Scientist: The target is a DNA-binding helix-turn-helix domain protein from the Bacteroidota/Chlorobiota group, possibly just one domain of it. The binder is an antibody Fv, with heavy chain (HC) and light chain (LC) each numbered sequentially.

Target: MKTKKVYLPRGVIQLVARKLGITRQNVYQRLKRNDEFTIDLLENVLRDYIKEQNERNQRAKLKLEFIKEQLKRFNGLS

Starting design: VH: QVQLQQPGTDLVKPGASVKLSCKASGYGLTNQVLHWVKQRPGQGLEWIGNILLGSGRTNQNEKFKNKATLTVDKSSSTAYMHLSSLTSEDSAVYYCAIIYDGTLYWGQGTTLTVSS VL: DIVMTQSQKFMSTSVGDRVSVTCKASQNIGSDLAWYQQKPGQSPKALIYSTSKRYSGVPDRFTGSGSGTDFTLTISDVQSEDLTEYFCEQTYSTTYTFGGGTKLEIK

Folding the sequences together gives this model.
Amino acid sequence: MKTKKVYLPRGVIQLVARKLGITRQNVYQRLKRNDEFTIDLLENVLRDYIKEQNERNQRAKLKLEFIKEQLKRFNGLS
Amino acid sequence: QVQLQQPGTDLVKPGASVKLSCKASGYGLTNQVLHWVKQRPGQGLEWIGNILLGSGRTNQNEKFKNKATLTVDKSSSTAYMHLSSLTSEDSAVYYCAIIYDGTLYWGQGTTLTVSS
Amino acid sequence: DIVMTQSQKFMSTSVGDRVSVTCKASQNIGSDLAWYQQKPGQSPKALIYSTSKRYSGVPDRFTGSGSGTDFTLTISDVQSEDLTEYFCEQTYSTTYTFGGGTKLEIK
Repeated sequence: MKTKKVYLPRGVIQLVARKLGITRQNVYQRLKRNDEFTIDLLENVLRDYIKEQNERNQRAKLKLEFIKEQLKRFNGLS
Repeated sequence: QVQLQQPGTDLVKPGASVKLSCKASGYGLTNQVLHWVKQRPGQGLEWIGNILLGSGRTNQNEKFKNKATLTVDKSSSTAYMHLSSLTSEDSAVYYCAIIYDGTLYWGQGTTLTVSS
Repeated sequence: DIVMTQSQKFMSTSVGDRVSVTCKASQNIGSDLAWYQQKPGQSPKALIYSTSKRYSGVPDRFTGSGSGTDFTLTISDVQSEDLTEYFCEQTYSTTYTFGGGTKLEIK
């Protein structure tokens, strides 16, 4: 079945489906019909997903900075 | 894990109103969907509606649109169901339920008795 | 509303038997069908979602099948704790509806 295309991360749709206790296909059908409950849930899940990605990226950045400092200490302490 | 706390019983007079509570406890509940289900004595289950704990958005069975109002206190993760104009047909057990991490959790139910 | 019909309110069976509980939808609901178990005095317990997918912790003896309008919960090797009530539920619509229930009794 062809739907109106809204390209979202697959993990986000799966999480919405899990929270509603339905299939991903059913989530897409509810979104196609502009079901306000499903849209509101999707927005909240997406907001959390973006927040988590940002936090993960920040932790990776901090870890990289720590490693760079340890390498400076090892390779050429002044 | 998730726990749902409901008062065990409530006794009310016909024509009155009651506010049933369901306190959800656990980690990460703000984006969860909470359902309300009615079961009259010796009868099957009837879906009343659901509510997003984070926003308070609801979806309700049309049968209950003039009977039940669903709300949430986000700071305490407590869902409420207000039942109005009570009759003996409202005497039932009322369950709340949450789907969390692929598992369906149920409260123990509140037994509402409308004495005529 | 989508009406869910469990045509047999009571069914007799014995421990060790294989029994099938049926559920019929008033319209095509695809595979959007769940099964619940309820013991006397207890909250319902979810068994099956999406017609055939078991929830975590549900024994393998519970299997779900069907599609469209006709659905079956099959219990193989019935145990004494299985002699209780079962409900189907459609999740196709945003207004969910339950079947009327089927009680399994000792033969």

Where is the site?

Colleague: Mostly on helices. The HC covers the target's F37 and L41, with K19, E36, D40, N44 and D48 around them, while the LC hydrogen-bonds to N26 and R30. Residues without a chain label are the target's. All structures and binding changes here are computed, and none is confirmed by measurement.

Scientist: What happens with HC N50W/L52F and LC T91Y/T94S?

Colleague: This mutant is predicted to weaken binding greatly. Originally, HC N50 and L52 lie against F37, LC T91's backbone bonds to N26 and R30, and LC T94 rests on R30. The mutant has no reliable pose, so crowding by the new rings is only a guess.

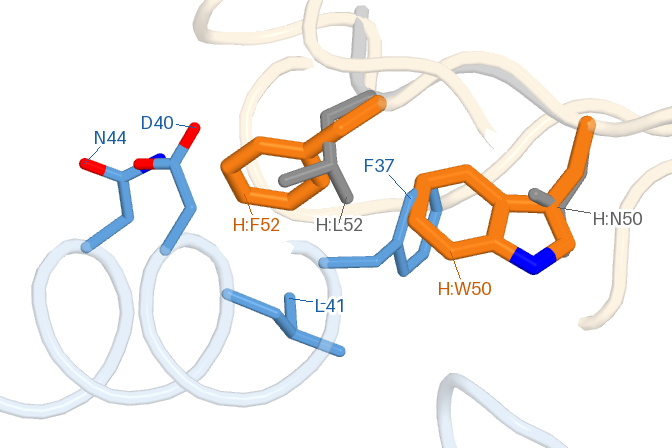
HC N50W/L52F overlaid on the earlier pose near F37, D40 and L41, with old side chains gray, new ones orange and target residues blue. Dashes in these pictures mark polar contacts in a single prediction; the description keeps to bonds found in a majority of the models.

Scientist: And HC N31F with LC Y96F?

Colleague: Predicted binding is far weaker, with no dependable pose. HC N31 hydrogen-bonds to N44 and D48, and LC Y96 to R30. Phenylalanine lacks the polar groups for either job, which may explain it.

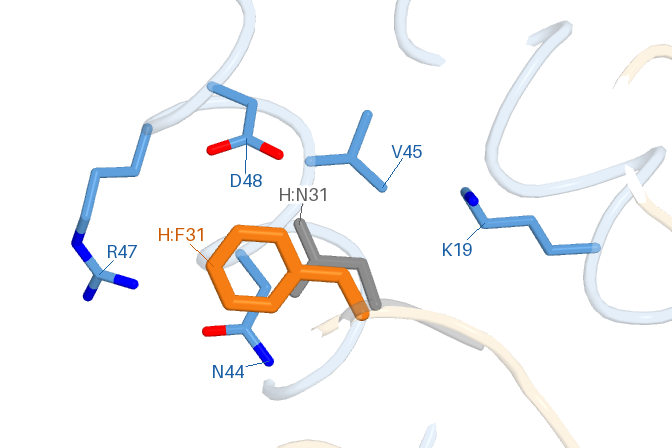
HC N31F near K19, N44 and D48.

Scientist: What about HC I51N with LC D32I?

Colleague: They too are predicted to weaken binding sharply, leaving the pose uncertain. HC I51 only grazes F37, but LC D32 hydrogen-bonds to N26, which an isoleucine side chain cannot do.

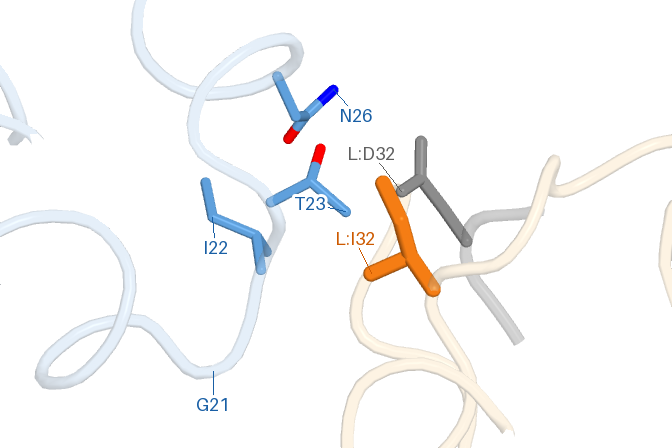
LC D32I near T23 and N26.

Scientist: How does HC Q32E/N50I fare?

Colleague: It is predicted to strengthen binding and becomes the running best. HC Q32 hardly reaches K19, whereas glutamate forms a salt bridge with it. HC I50 keeps the contact with F37, using a more hydrophobic side chain. Either mutation could contribute.

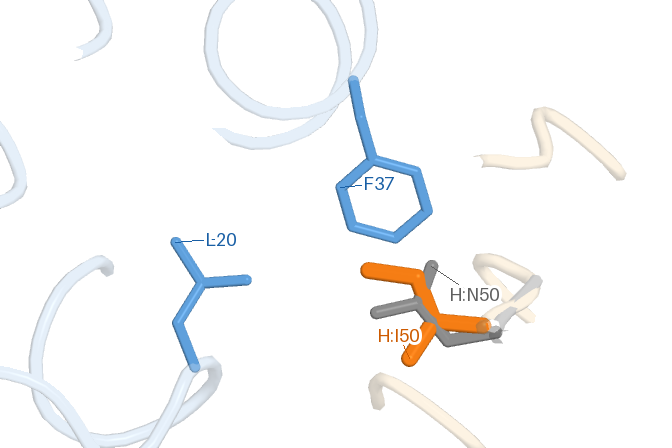
HC N50I beside L20 and F37.

Scientist: From there, HC R57M with LC D32A?

Colleague: Binding is predicted to weaken. Methionine still lies against F37 and D40 but lacks arginine's salt bridges to E36 and D40. Alanine loses the hydrogen bond to N26. Both remove polar pairings, a plausible cost.

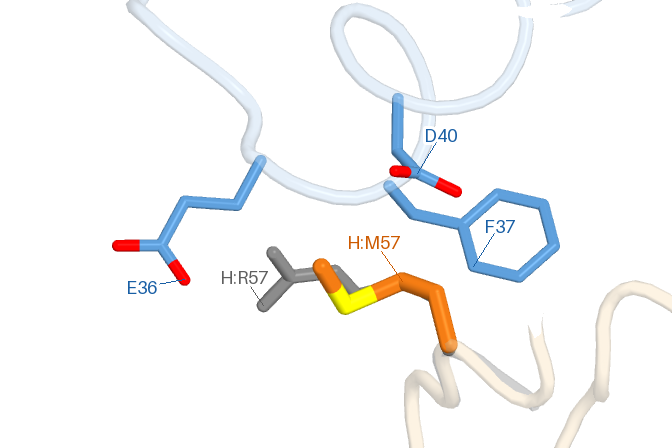
HC R57M beside E36, F37 and D40.

Scientist: What do HC L104M and LC S31G do?

Colleague: They are predicted to strengthen binding, giving a new running best. Neither old residue holds a steady target contact, and of the new ones only LC G31 brushes T23. However, neighboring LC D32 gains hydrogen bonds to T23, so glycine may let the loop settle differently.

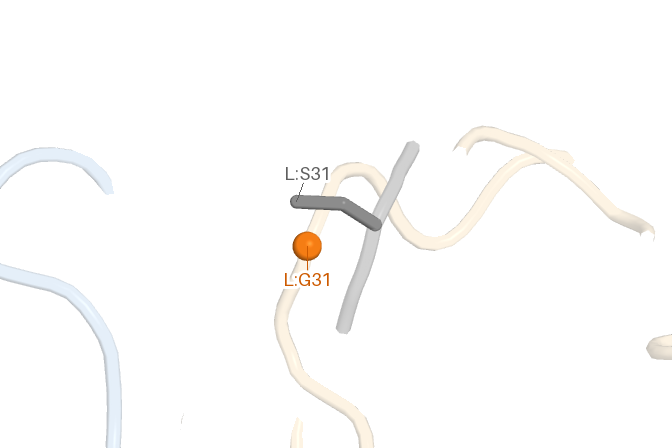
LC S31G, with no target residue close enough to draw.

Scientist: How about HC V33D with LC Y49V?

Colleague: Much weaker binding is predicted, and no trustworthy pose emerges. HC V33 nestles against K19, L20, F37 and L41, a largely hydrophobic setting where a charge is probably costly. LC Y49, in the framework, only skims R18 and G21.

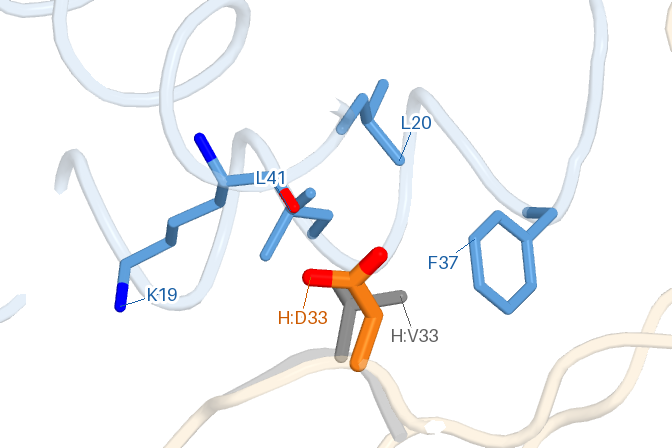
HC V33D among K19, L20, F37 and L41.

Scientist: And HC I50T/S55T with LC D32S/Y49L?

Colleague: That combination is predicted to weaken binding. The threonines preserve the contacts with F37 and D40, and LC L49 settles against G21. But LC S32, perhaps too short, loses aspartate's hydrogen bonds to T23 and N26, and LC T91's backbone releases N26.

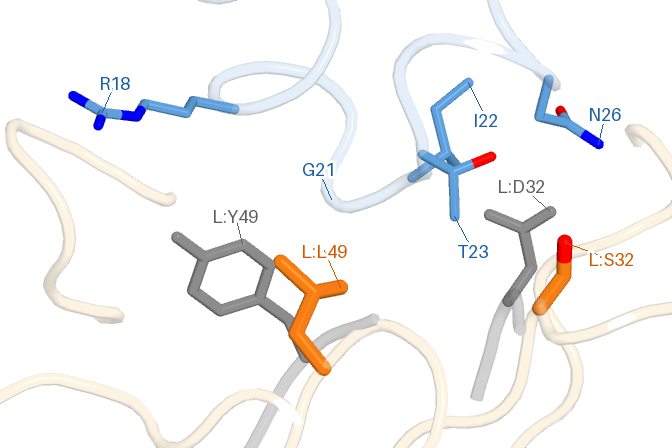
LC D32S/Y49L near G21, T23 and N26.

Scientist: What comes of HC G28N/N31S with LC D32N/S50T?

Colleague: These are predicted to strengthen binding, and the mutant becomes the running best. LC N32 retains the bonds to T23 and N26, so that job apparently needs no charge. LC T50 rests on I22 and T23, which serine only grazes. HC S31 keeps the D48 bond and trades a bond to N44 for contact with V45, while HC N28 just reaches D48. No mutation can be credited alone.

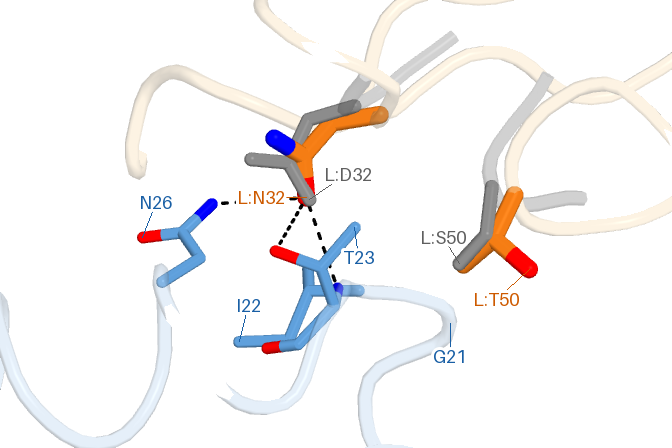
LC D32N/S50T beside I22, T23 and N26.

Scientist: What about HC T30N/E32N/I50N with LC I29V?

Colleague: Predicted binding is about unchanged, so the running best stays. The K19 salt bridge disappears, but HC S31 now hydrogen-bonds to K19 and HC N30's backbone to N44, possibly compensating. HC N50 still meets F37, and LC position 29 remains off the interface.

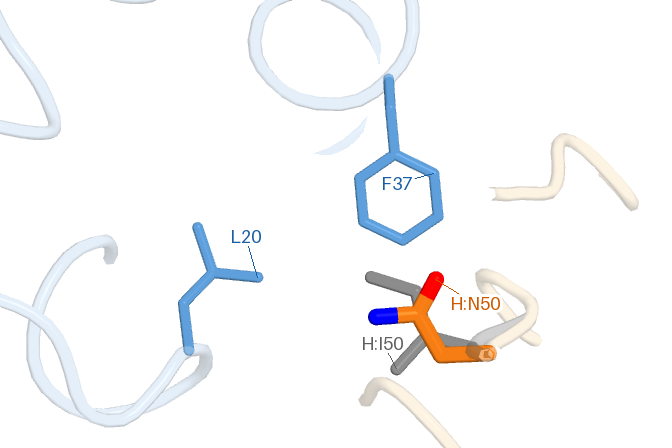
HC I50N beside L20 and F37.

Scientist: And HC T30Y with LC G31A?

Colleague: They are predicted to leave binding much as it is. Where threonine makes little contact, tyrosine hydrogen-bonds to N44 and R47 and leans on D48, but HC S55 loses its bond to D40. LC A31 brushes T23 as glycine does. Added contacts need not bring a gain.

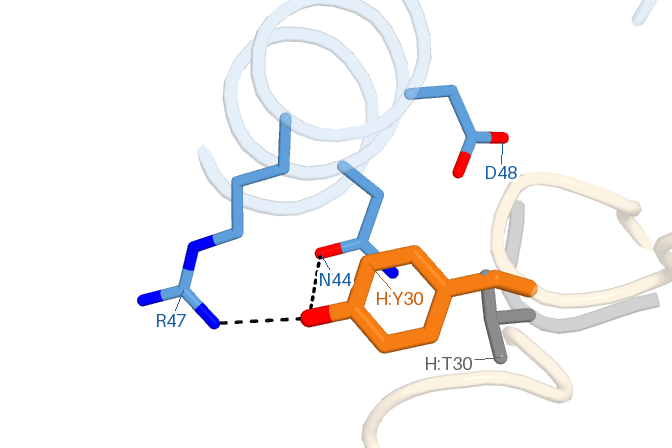
HC T30Y beside N44, R47 and D48.

Scientist: How does HC R57W with LC T91D do?

Colleague: It is predicted to weaken binding substantially. Tryptophan covers E36, F37 and D40 but cannot form arginine's salt bridges. LC D91 touches I22 and loses threonine's bond to the G21 backbone, probably because a carboxylate cannot donate a hydrogen bond. LC Y96 also swaps its bond to L20 for one to R30.

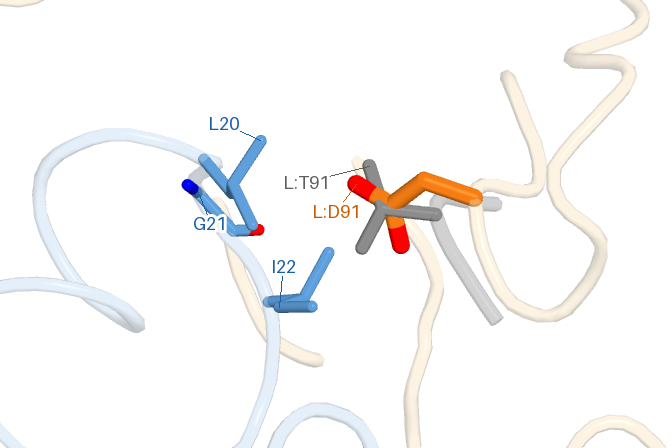
LC T91D near L20, G21 and I22.

Scientist: What about HC T30V/I50Y/S55M with LC Y49P?

Colleague: Little change in binding is predicted. HC Y50 keeps F37 and adds contact with L20 and a bond to R30, so a ring can fit here. HC V30's backbone bonds to N44, while HC M55 touches D40 without serine's hydrogen bond. LC position 49 stays marginal. Gains and losses may cancel.

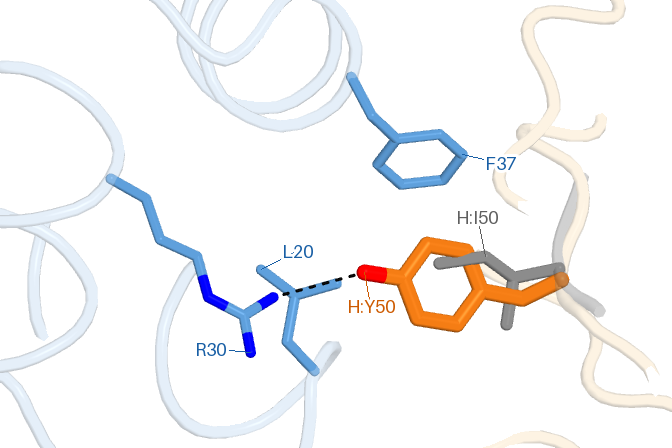
HC I50Y beside L20, R30 and F37.

Scientist: And HC I50D/I99K?

Colleague: The pair is predicted to weaken binding, although HC D101 gains a salt bridge to R18. Aspartate puts a charge against F37, and lysine presses on the like-charged K19, which isoleucine only skims. Either mismatch could be responsible.

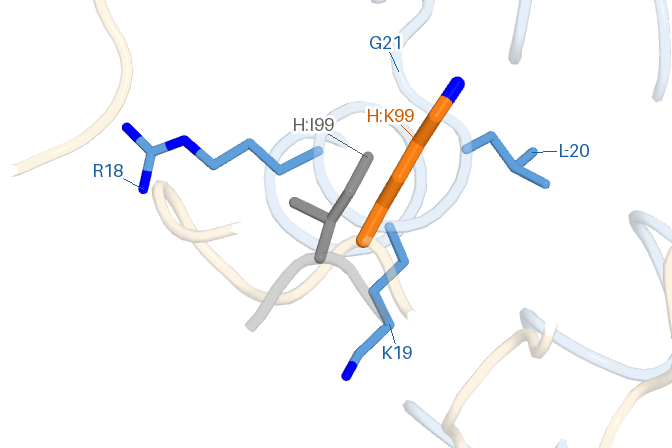
HC I99K near R18, K19 and L20.

Scientist: What happens with HC R57W/I99L and LC Y92R/Y96H?

Colleague: Binding is predicted to weaken markedly. Tryptophan again forfeits the salt bridges, and the shorter LC H96 loses tyrosine's bond to the L20 backbone. LC R92 keeps the backbone bonds to N26 and R30. HC L99 gains contact with R18 and K19, apparently too little to compensate.

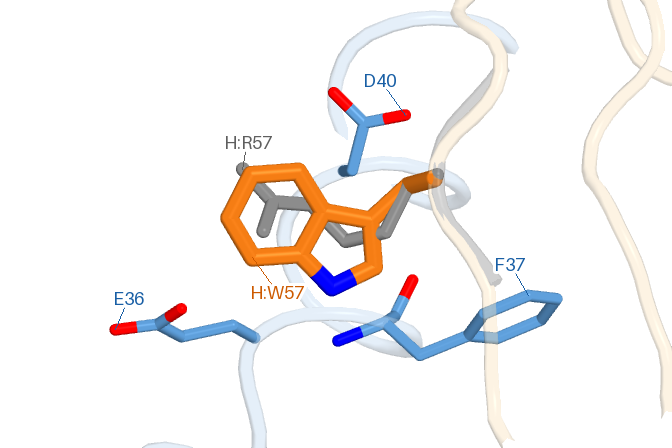
HC R57W beside E36, F37 and D40.

Scientist: How about HC S55G with LC N32Y?

Colleague: Those are predicted to weaken binding severely. Glycine gives up the D40 bond. Tyrosine lies against T23 and N26 without asparagine's hydrogen bonds, and the backbones of LC T91 and Y92 release N26. Since other mutants lose the D40 bond with little predicted effect, the tyrosine looks more suspect.

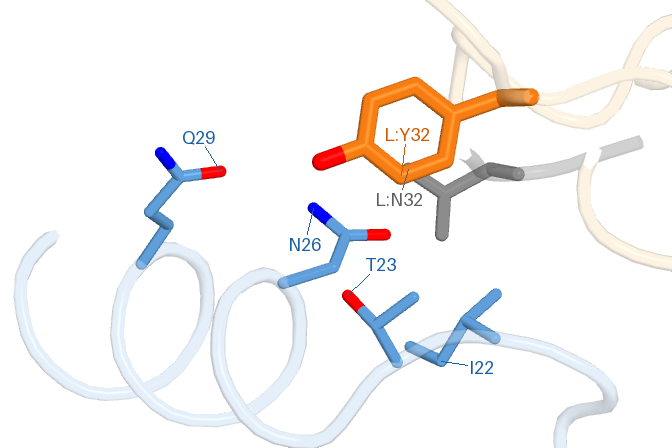
LC N32Y near T23, N26 and Q29.

Scientist: And LC T91D/Y96W?

Colleague: Far weaker binding is predicted. The hydrogen bonds from LC T91 to the G21 backbone and from LC Y96 to the L20 backbone both vanish, and LC Y92 releases R30. This stretch of target backbone seems to favor well-placed hydroxyls.

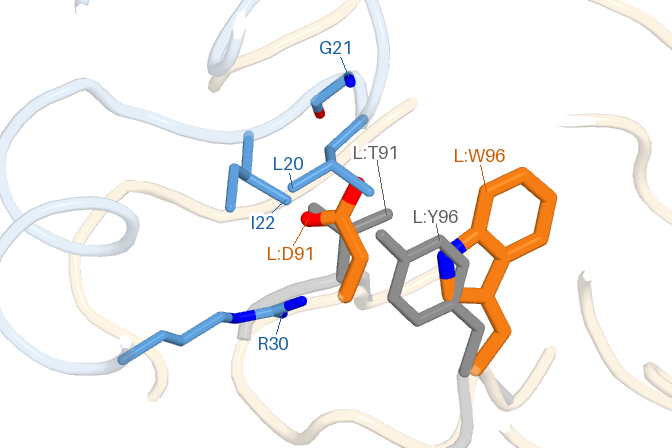
LC T91D/Y96W near L20, G21, I22 and R30.

Scientist: Which design is best overall?

Colleague: The one carrying HC G28N/N31S/Q32E/N50I/L104M and LC S31G/D32N/S50T. It is predicted to bind far more strongly than the start, with a confidently modelled interface.

Its sequence is: VH: QVQLQQPGTDLVKPGASVKLSCKASGYNLTSEVLHWVKQRPGQGLEWIGIILLGSGRTNQNEKFKNKATLTVDKSSSTAYMHLSSLTSEDSAVYYCAIIYDGTMYWGQGTTLTVSS VL: DIVMTQSQKFMSTSVGDRVSVTCKASQNIGGNLAWYQQKPGQSPKALIYTTSKRYSGVPDRFTGSGSGTDFTLTISDVQSEDLTEYFCEQTYSTTYTFGGGTKLEIK

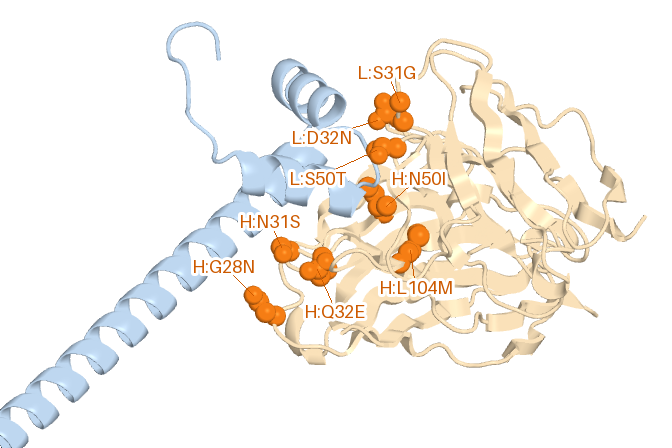
The final complex, with the target pale blue, the binder pale orange and side chains that differ from the start as orange spheres.

Scientist: So what does this target want from a binder?

Colleague: The predictions favor hydrophobic HC V33 and L52 over the patch around F37 and L41, with an uncharged residue such as isoleucine at HC 50. Around that patch, they favor HC R57 pairing with E36 and D40, and a small polar residue at HC 31 for D48. HC E32 suits K19, though it appears replaceable.

On the LC, they favor asparagine or aspartate at position 32 for T23 and N26, with T50 against I22 and T23. The hydroxyls of LC T91 and Y96 suit the backbone at G21 and L20, while the backbone of LC 91 to 93 holds R30.

Since mutations always come in groups, each preference is an inference. Still, the predictions argue against charge at HC 33 or 50, lysine at HC 99, losing the arginine at HC 57, replacing LC T91 or Y96, and tiny, hydrophobic or bulky residues at LC 32.